Interviewer: The target is the bacterial protein ApaG: MPSSRAVTRGVVVEVESAFSEAHSEPAQGNWFFLYTIRITNEGDEPVQLISRHWIITDGSGGEEEVRGPGVVGKQPVLSPGESFEYTSGCPLTTTVGSMRGTYQMITSEGESFEAQVAPFTLSLPYALN

The starting minibinder is: DNDKLLKLIIQTAEIRRGGVVELLYFSLEAVEDENGVERVRVTMKQRREKKGKVTRKKLIAEFKNFKDMEETLRKDKKLGKEIFNFMARAFR

The predicted pose of the binder on its target:
């Protein structure tokens, strides 16, 4: 399964993605991918996820950016050692693509920083083009 | 237009592709229909940043009231999954 991992100021972002045949419409050129992200605060201060920023690239080189508050309707607060896990999805019109981005995090003292989401592939499970 | 009794915005996204910027809103709305009958609706609205009219509105699910919504989603896991998947697909 495609995956990625990055660490920013003790915030660990791990991603796994998978093709979703059930949510795809191949005959119409619509391919849907699920991704599960686990965010772990390995630092020593509480942080809160405020917003997300995605850069999505399809197999033809087309790009799309998405920005919005929170993830799946939540802005989790992570104490040292805590993790938050969620699943979302990304539609593509190609059978392969990638996502990367950042989460805006804020510390208990009000400092803002961007936790990195390392690029991860969205692809069919048995063919890469 | 219907009079809204309650509106709760659950998720938003700003989607940028080339020079076009679109704003998406995923909402739960308690409204009255044209006959004065209460409804609870899960909706998505989309508008372009430049001129602020809604360019697309989609009714995702409709219930008689909040109690009906709670009972229906408890009994019909497939419907709940479909609503979540629409949000995930559109809002990432």
């Amino acid at each position: 399964m495609p995956s990625s991992r990055a660490v920013t100021r003790g915030v660990v972002v791990e991603v796994e993605s998978a093709f979703s045949e059930a949510h795809s419409e191949p005959a119409q050129g619509n391919w849907f991918f699920l991704y599960t992200i686990r965010i772990t605060n390995e630092g020593d201060e509480p942080v809160q996820l405020i917003s997300r920023h995605w850069i999505i690239t399809d197999g033809s080189g087309g790009e799309e950016e998405v920005r919005g508050p929170g993830v799946v309707g939540k802005q989790p607060v992570l104490s040292p050692g805590e993790s938050f896990e969620y699943t979302s999805g990304c539609p593509l019109t190609t059978t392969v693509g990638s996502m990367r981005g950042t989460y805006q995090m804020i510390t208990s003292e009000g400092e803002s920083f961007e936790a990195q989401v390392a690029p991860f592939t969205l692809s069919l499970p048995y063919a890469l083009n | 237009d219907n009079d809204k009794l309650l509106k709760l915005i659950i998720q938003t996204a700003e989607i940028r592709r080339g020079g076009v910027v679109e704003l998406l809103y995923f909402s739960l709305e308690a409204v009255e229909d044209e006959n004065g009958v209460e409804r609870v609706r899960v909706t998505m609205k989309q508008r372009r940043e430049k001129k602020g009219k809604v360019t697309r509105k989609k009714l995702i699910a409709e219930f008689k009231n909040f109690k009906d919504m709670e009972e229906t989603l408890r009994k019909d896991k497939k419907l709940g999954k479909e609503i979540f998947n629409f949000m995930a697909r559109a809002f990432r």

Designer: All structures and binding effects here are computed predictions, not measurements.

Interviewer: The first candidate carries I15K, R16Y and R92D. In the starting binder, our reference, Ile15 rests on target Glu64 and Val66, and Arg16 pairs backbones with target Glu65. The terminal Arg92 lies against target Ile56, Val66 and Pro91, salt-bridges Glu64, and hydrogen-bonds through its backbone to Tyr35, Arg52 and Trp54. Stronger or weaker?

Designer: Far weaker, by prediction, with no reliable binding pose. Reversing the charge at position 92 and charging a hydrophobic contact at 15 could both contribute.

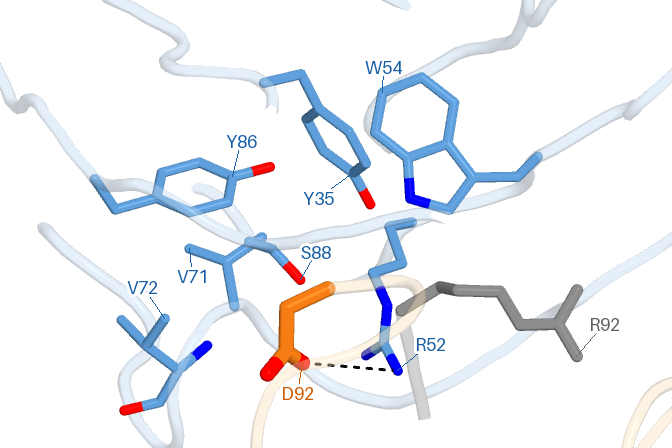
R92D, with the old side chain gray, the new one orange, and target residues including Tyr35, Arg52 and Trp54 blue. In every panel, a dashed line is a polar contact in that particular model; a bond that most other predictions lack is treated as absent in the text.

Interviewer: Binder Ala13, in the first strand, only grazes target Arg52 and Val66 through Gly68. Does A13Y with R92A improve, impair or maintain binding?

Designer: It is expected to impair it severely, and no convincing complex emerges. Alanine cannot supply arginine's reach or charge, and tyrosine may crowd the strand.

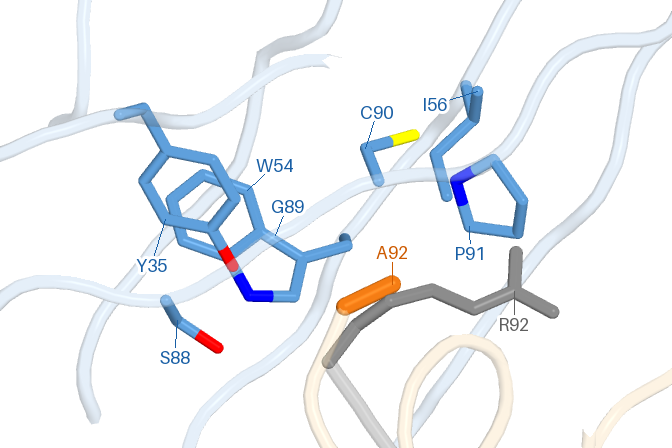
R92A with target Trp54, Ile56 and Pro91.

Interviewer: Should Q11Y, R89M and R92F go forward? Binder Gln11 brushes the target around Val72, while Arg89, in the second helix, bonds to the backbone of target His23 and leans on Phe32 and Pro91.

Designer: No, they undermine predicted binding. Tyr11 meets target Val72, and Phe92 covers target Ile56, Val66, Cys90 and Pro91, but its salt bridge is gone and Met89 hardly reaches the target. The ring probably replaces only arginine's nonpolar role.

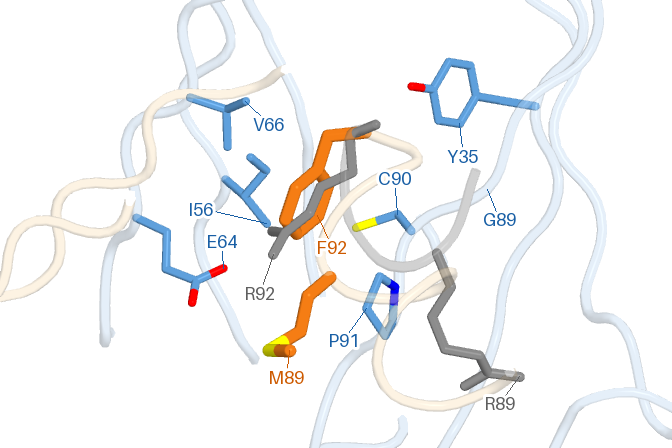
R92F and R89M with target Ile56, Glu64, Val66 and Pro91.

Interviewer: Binder Thr12 skims target Arg52, Gly68 and Pro69, while Ser27 and Glu82 make no lasting contact. Should a candidate with T12V, S27A and E82K bind worse than the reference?

Designer: Yes, far worse in the prediction. Val12 gains a backbone bond to target Arg52, but binder Asn85 and Arg89 lose their bonds to target His23. The helix may sit differently, though no single edit can be blamed.

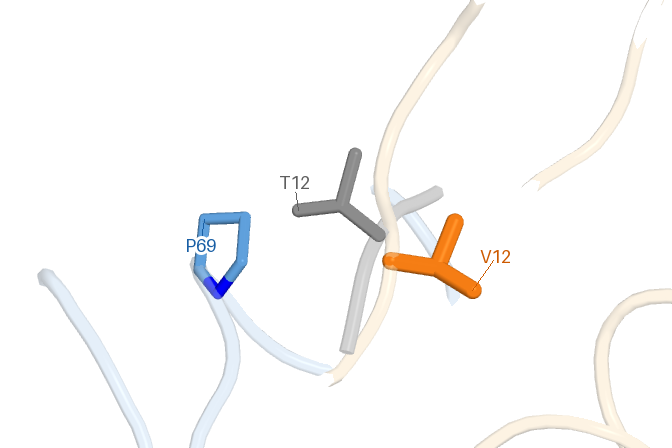
T12V with target Pro69.

Interviewer: Do R16F, N85Q and R89D improve or worsen binding? Binder Arg16 pairs with target Glu65, and Asn85 and Arg89 both bond to target His23.

Designer: They greatly worsen modelled binding, leaving the placement uncertain. Aspartate is probably too short and polar to lie across target Phe32 and Pro91.

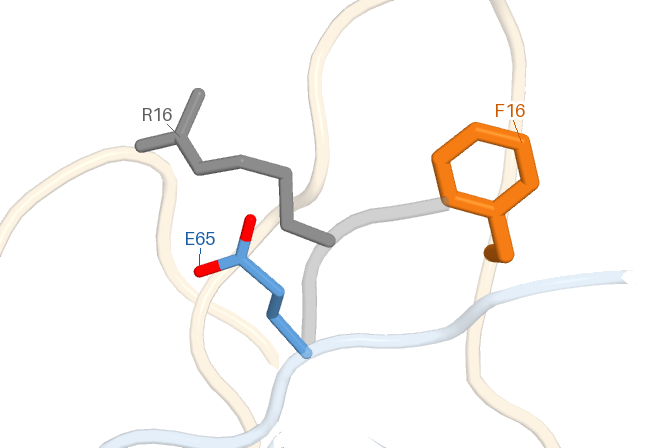
R16F with target Glu65, the candidate overlaid on the reference pose.

Interviewer: Would R16Y with R92K be stronger or weaker? These change the residue paired with target Glu65 and the terminal one bridging to target Glu64.

Designer: Much weaker, the prediction suggests, with no dependable pose. Lysine keeps the charge, so arginine's broad, flat tip may matter, although R16Y could also be responsible.

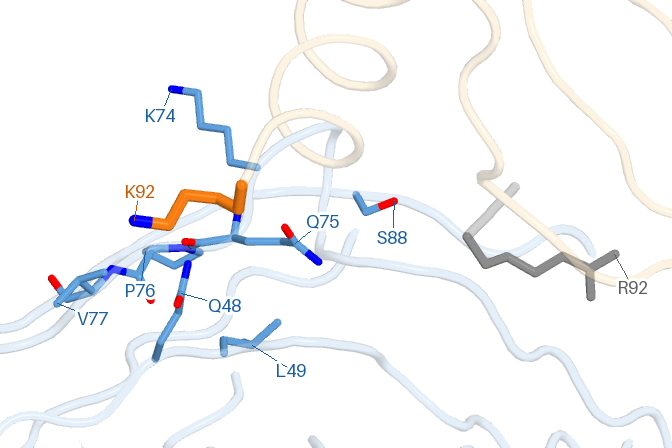
R92K overlaid on the reference pose, with target Lys74, Gln75 and Pro76.

Interviewer: Binder Arg17, like Arg92, salt-bridges target Glu64. What is your estimate for R17K with R92E?

Designer: They likely impair binding heavily, as no clear complex is predicted. Glutamate at the binder's already acidic chain end may repel target Glu64.

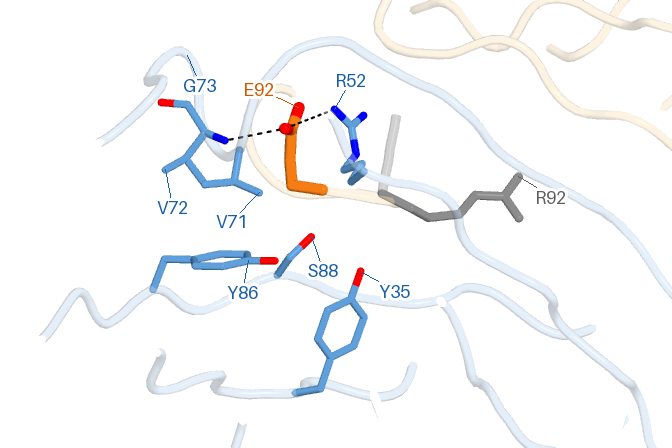
R92E with target Tyr35, Arg52 and Val72.

Interviewer: Binder Ile10 has no regular partner, Ile15 sits on target Glu64 and Val66, and Arg89 on target Phe32 and Pro91. Should I10R, I15H and R89L advance?

Designer: No, computed binding falls sharply and the pose is unresolved. Histidine may suit target Val66 poorly, and leucine cannot make arginine's bond to target His23.

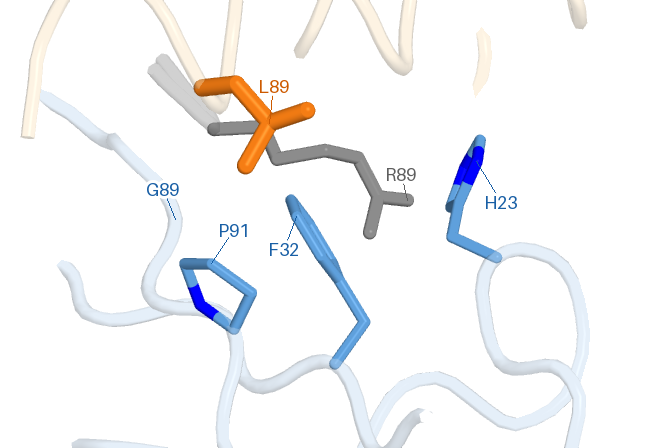
R89L with target His23, Phe32 and Pro91.

Interviewer: Q11M and R17L replace a light touch near target Val72 and a salt bridge to target Glu64. Should this bind worse than the reference?

Designer: Yes, it is predicted to be far worse, with no settled placement. Losing a positive charge beside that acidic target strand is a plausible cause.

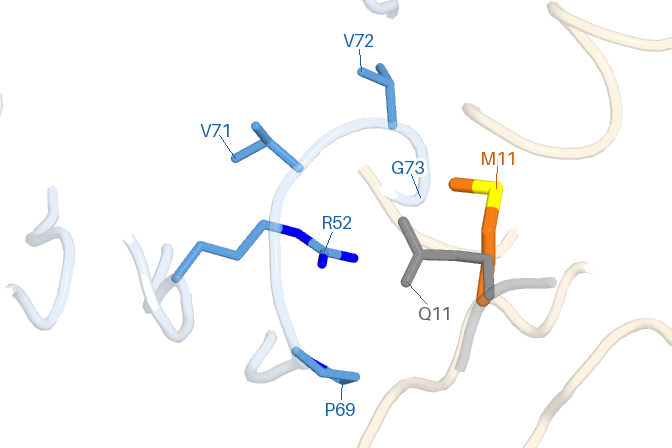
Q11M with target Pro69, Val72 and Gly73.

Interviewer: Binder Ala13 lies near target Val66 and Arg67, and Arg16 pairs with target Glu65. Do A13R and R16M help or hurt?

Designer: They hurt predicted binding badly, and no trustworthy pose remains. A long, positive side chain may fit poorly near target Arg52 and Arg67.

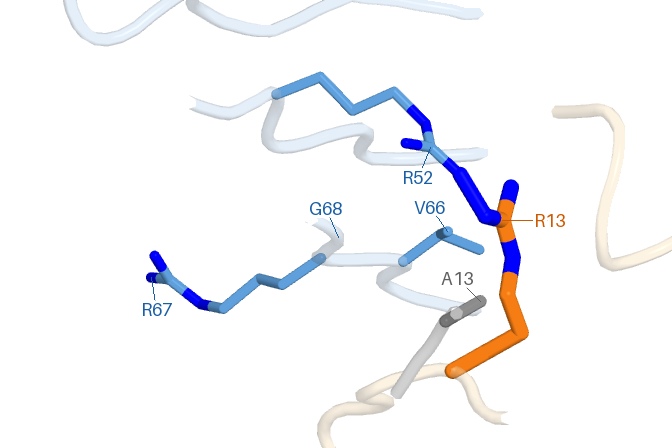
A13R with target Arg52, Val66, Arg67 and Gly68.

Interviewer: Binder Glu14 pairs backbones with target Arg67, and the backbone of binder Phe91 bonds to target Arg52. Is E14N with F91S stronger or weaker?

Designer: Far weaker as modelled, without a reliable complex. Both bonds use the backbone, so the contacts don't explain it directly. Perhaps these side chains hold the chain in shape.

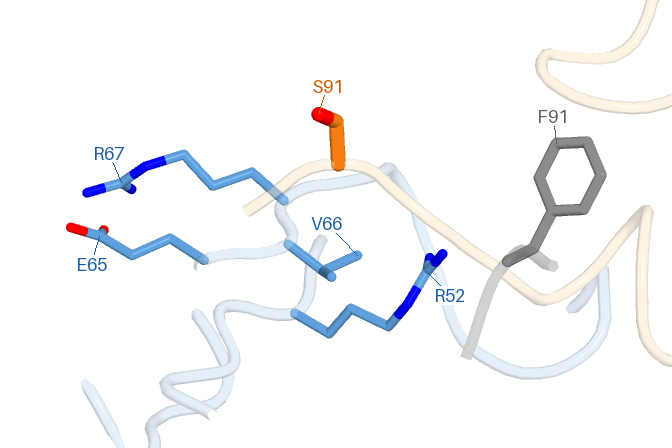
F91S overlaid on the reference pose, with target Arg52, Val66 and Arg67.

Interviewer: How would you judge E14R, I15H and R92G? The original residues meet target Arg67, Val66 and the patch around Ile56, respectively.

Designer: I expect greatly impaired binding, and the pose is uncertain. Glycine removes the entire terminal side chain, while the other edits may disturb strand pairing.

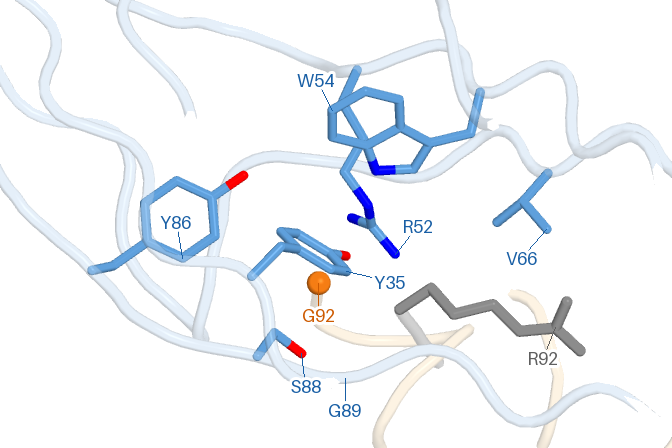
R92G with target Tyr35, Arg52, Trp54 and Val66.

Interviewer: Should A13E and F91D be kept? Binder Ala13 grazes target Arg52, to which Phe91 makes its backbone bond.

Designer: No, predicted binding drops steeply, with no credible pose. Acids near an arginine might look attractive, but crowding the strand or losing the aromatic ring may outweigh that.

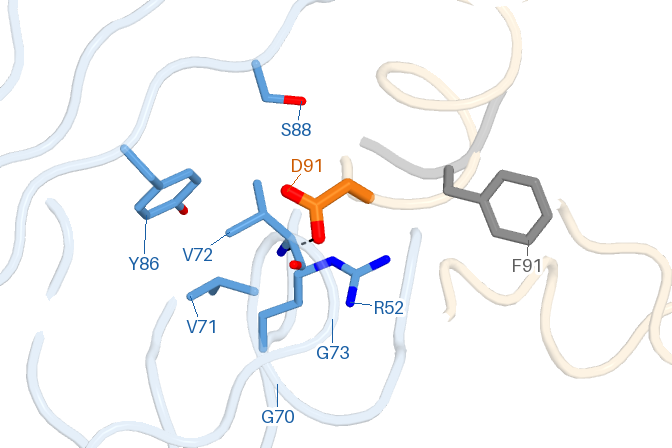
F91D with target Arg52, Val72 and Ser88.

Interviewer: Neither Asn35, in a binder loop, nor Glu82, in its second helix, steadily touches the target. Should N35K with E82K bind worse than the reference?

Designer: No, it is predicted to bind far better and becomes the reference. Neither lysine makes a lasting contact, but binder Lys81 now salt-bridges target Glu25, Gln11 bonds to the backbone of target Gly73, and Thr12's backbone bonds to target Arg52. Some helix contacts go, including Asn85's bond to target His23. Extra positive charge may suit the acidic target, but E82K also appeared in a much poorer candidate, so it cannot simply take the credit.

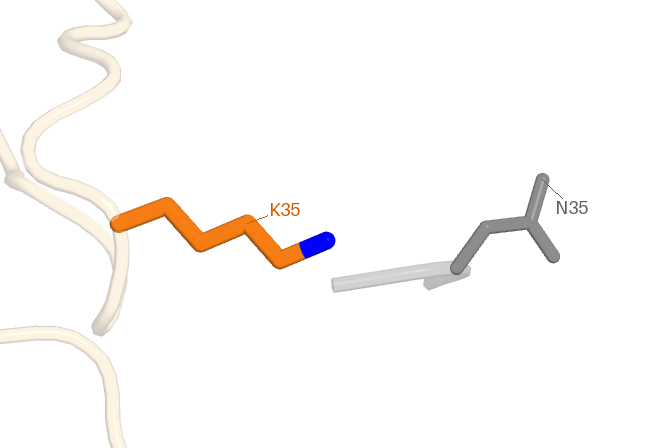
N35K, with the old binder overlaid on the new pose and no target residue close enough to draw.

Interviewer: Do T12V, S27A and I60V improve or worsen binding? Binder Thr12 now has that bond to target Arg52, while Ser27 and Ile60, in other strands, lack steady target contacts.

Designer: They improve computed binding, and this becomes the reference. Val12 keeps the bond and settles against target Pro69, plausibly because a methyl suits that ring better than a hydroxyl. Yet T12V and S27A fared poorly without N35K and I60V, so context seems to matter.

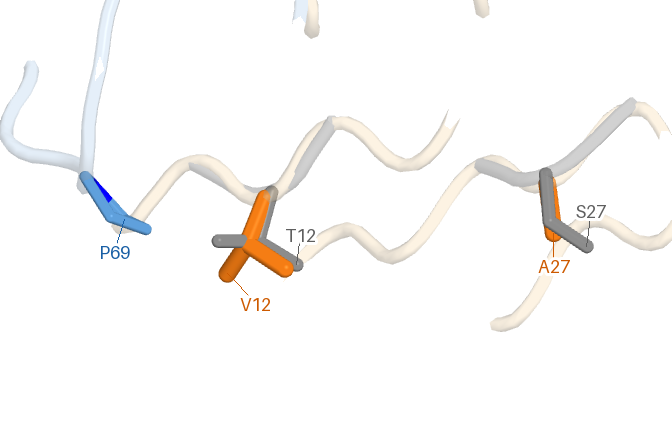
T12V and S27A with target Pro69.

Interviewer: Binder Ile10 now skims target Gly73, and Glu14 still pairs with target Arg67. Would I10V with E14R be stronger or weaker?

Designer: Weaker, by prediction, so the reference stays. Both contacts persist and offer no explanation, though binder Arg14 might repel target Arg67.

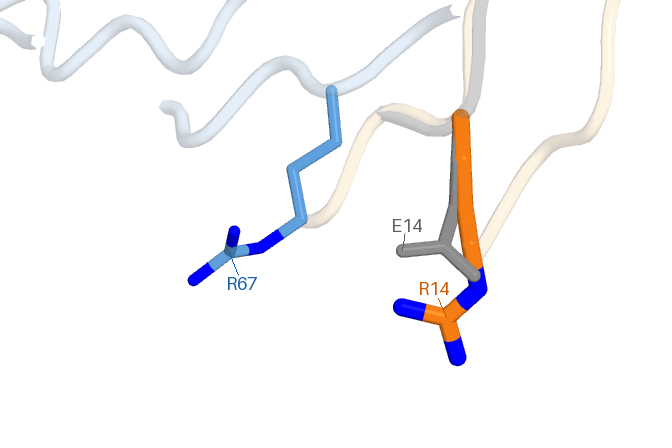
E14R with target Arg67.

Interviewer: Binder Gln11 bonds to target Gly73, Arg16 pairs with target Glu65, and Phe84 rests on target His23 and Phe32. What is your estimate for Q11F, R16Y and F84N?

Designer: They impair modelled binding and are dropped. Phe11 meets target Val72 and Tyr16 keeps the pairing, but the bond to target Gly73 disappears, Asn84 finds no stable partner, and binder Ala88 leaves target Phe32. Those losses probably outweigh the new packing.

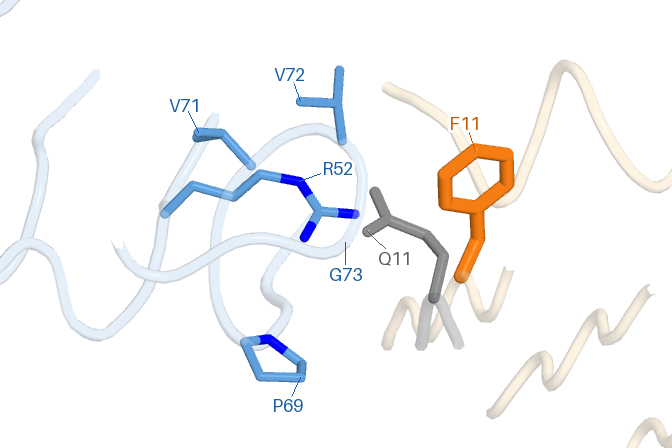
Q11F with target Pro69, Val72 and Gly73.

Interviewer: Which candidate is best overall?

Designer: The one carrying T12V, S27A, N35K, I60V and E82K, which has a confidently modelled interface and is predicted to bind far better than the start: DNDKLLKLIIQVAEIRRGGVVELLYFALEAVEDEKGVERVRVTMKQRREKKGKVTRKKLVAEFKNFKDMEETLRKDKKLGKKIFNFMARAFR

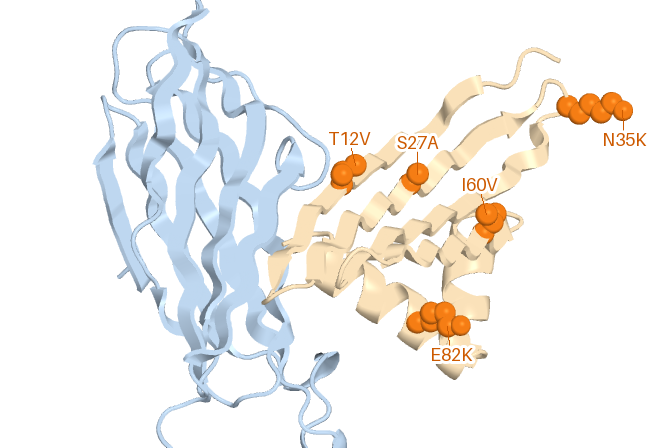
The final complex, with the target pale blue, the binder pale orange, and side chains that differ from the start as orange spheres.

Interviewer: What does this target want from a binder?

Designer: The predictions favor a binder strand whose positions 14 and 16 pair backbones with target Arg67 and Glu65. Along it, they favor Gln11 bonding to target Gly73, nonpolar Val12 and Ile15 against target Pro69 and Val66, a small residue at 13, and Arg17 beside the acidic target Asp58 and Glu64.

On the binder's helix, they favor a positive Lys81 for target Glu25, with aromatic Phe84 and compact Ala88 on target Phe32. At the tail, Phe91 covers target Val72, while Arg92 combines packing on target Ile56, Cys90 and Pro91 with a salt bridge to Glu64. Lysines at binder positions 35 and 82 appear to help indirectly.

They disfavor replacing the binder's arginines at 16, 17, 89 or 92, enlarging Ala13, changing Glu14 or Ile15, and making Phe84 or Phe91 polar. Every candidate combines edits, so each of these single-position preferences remains an inference.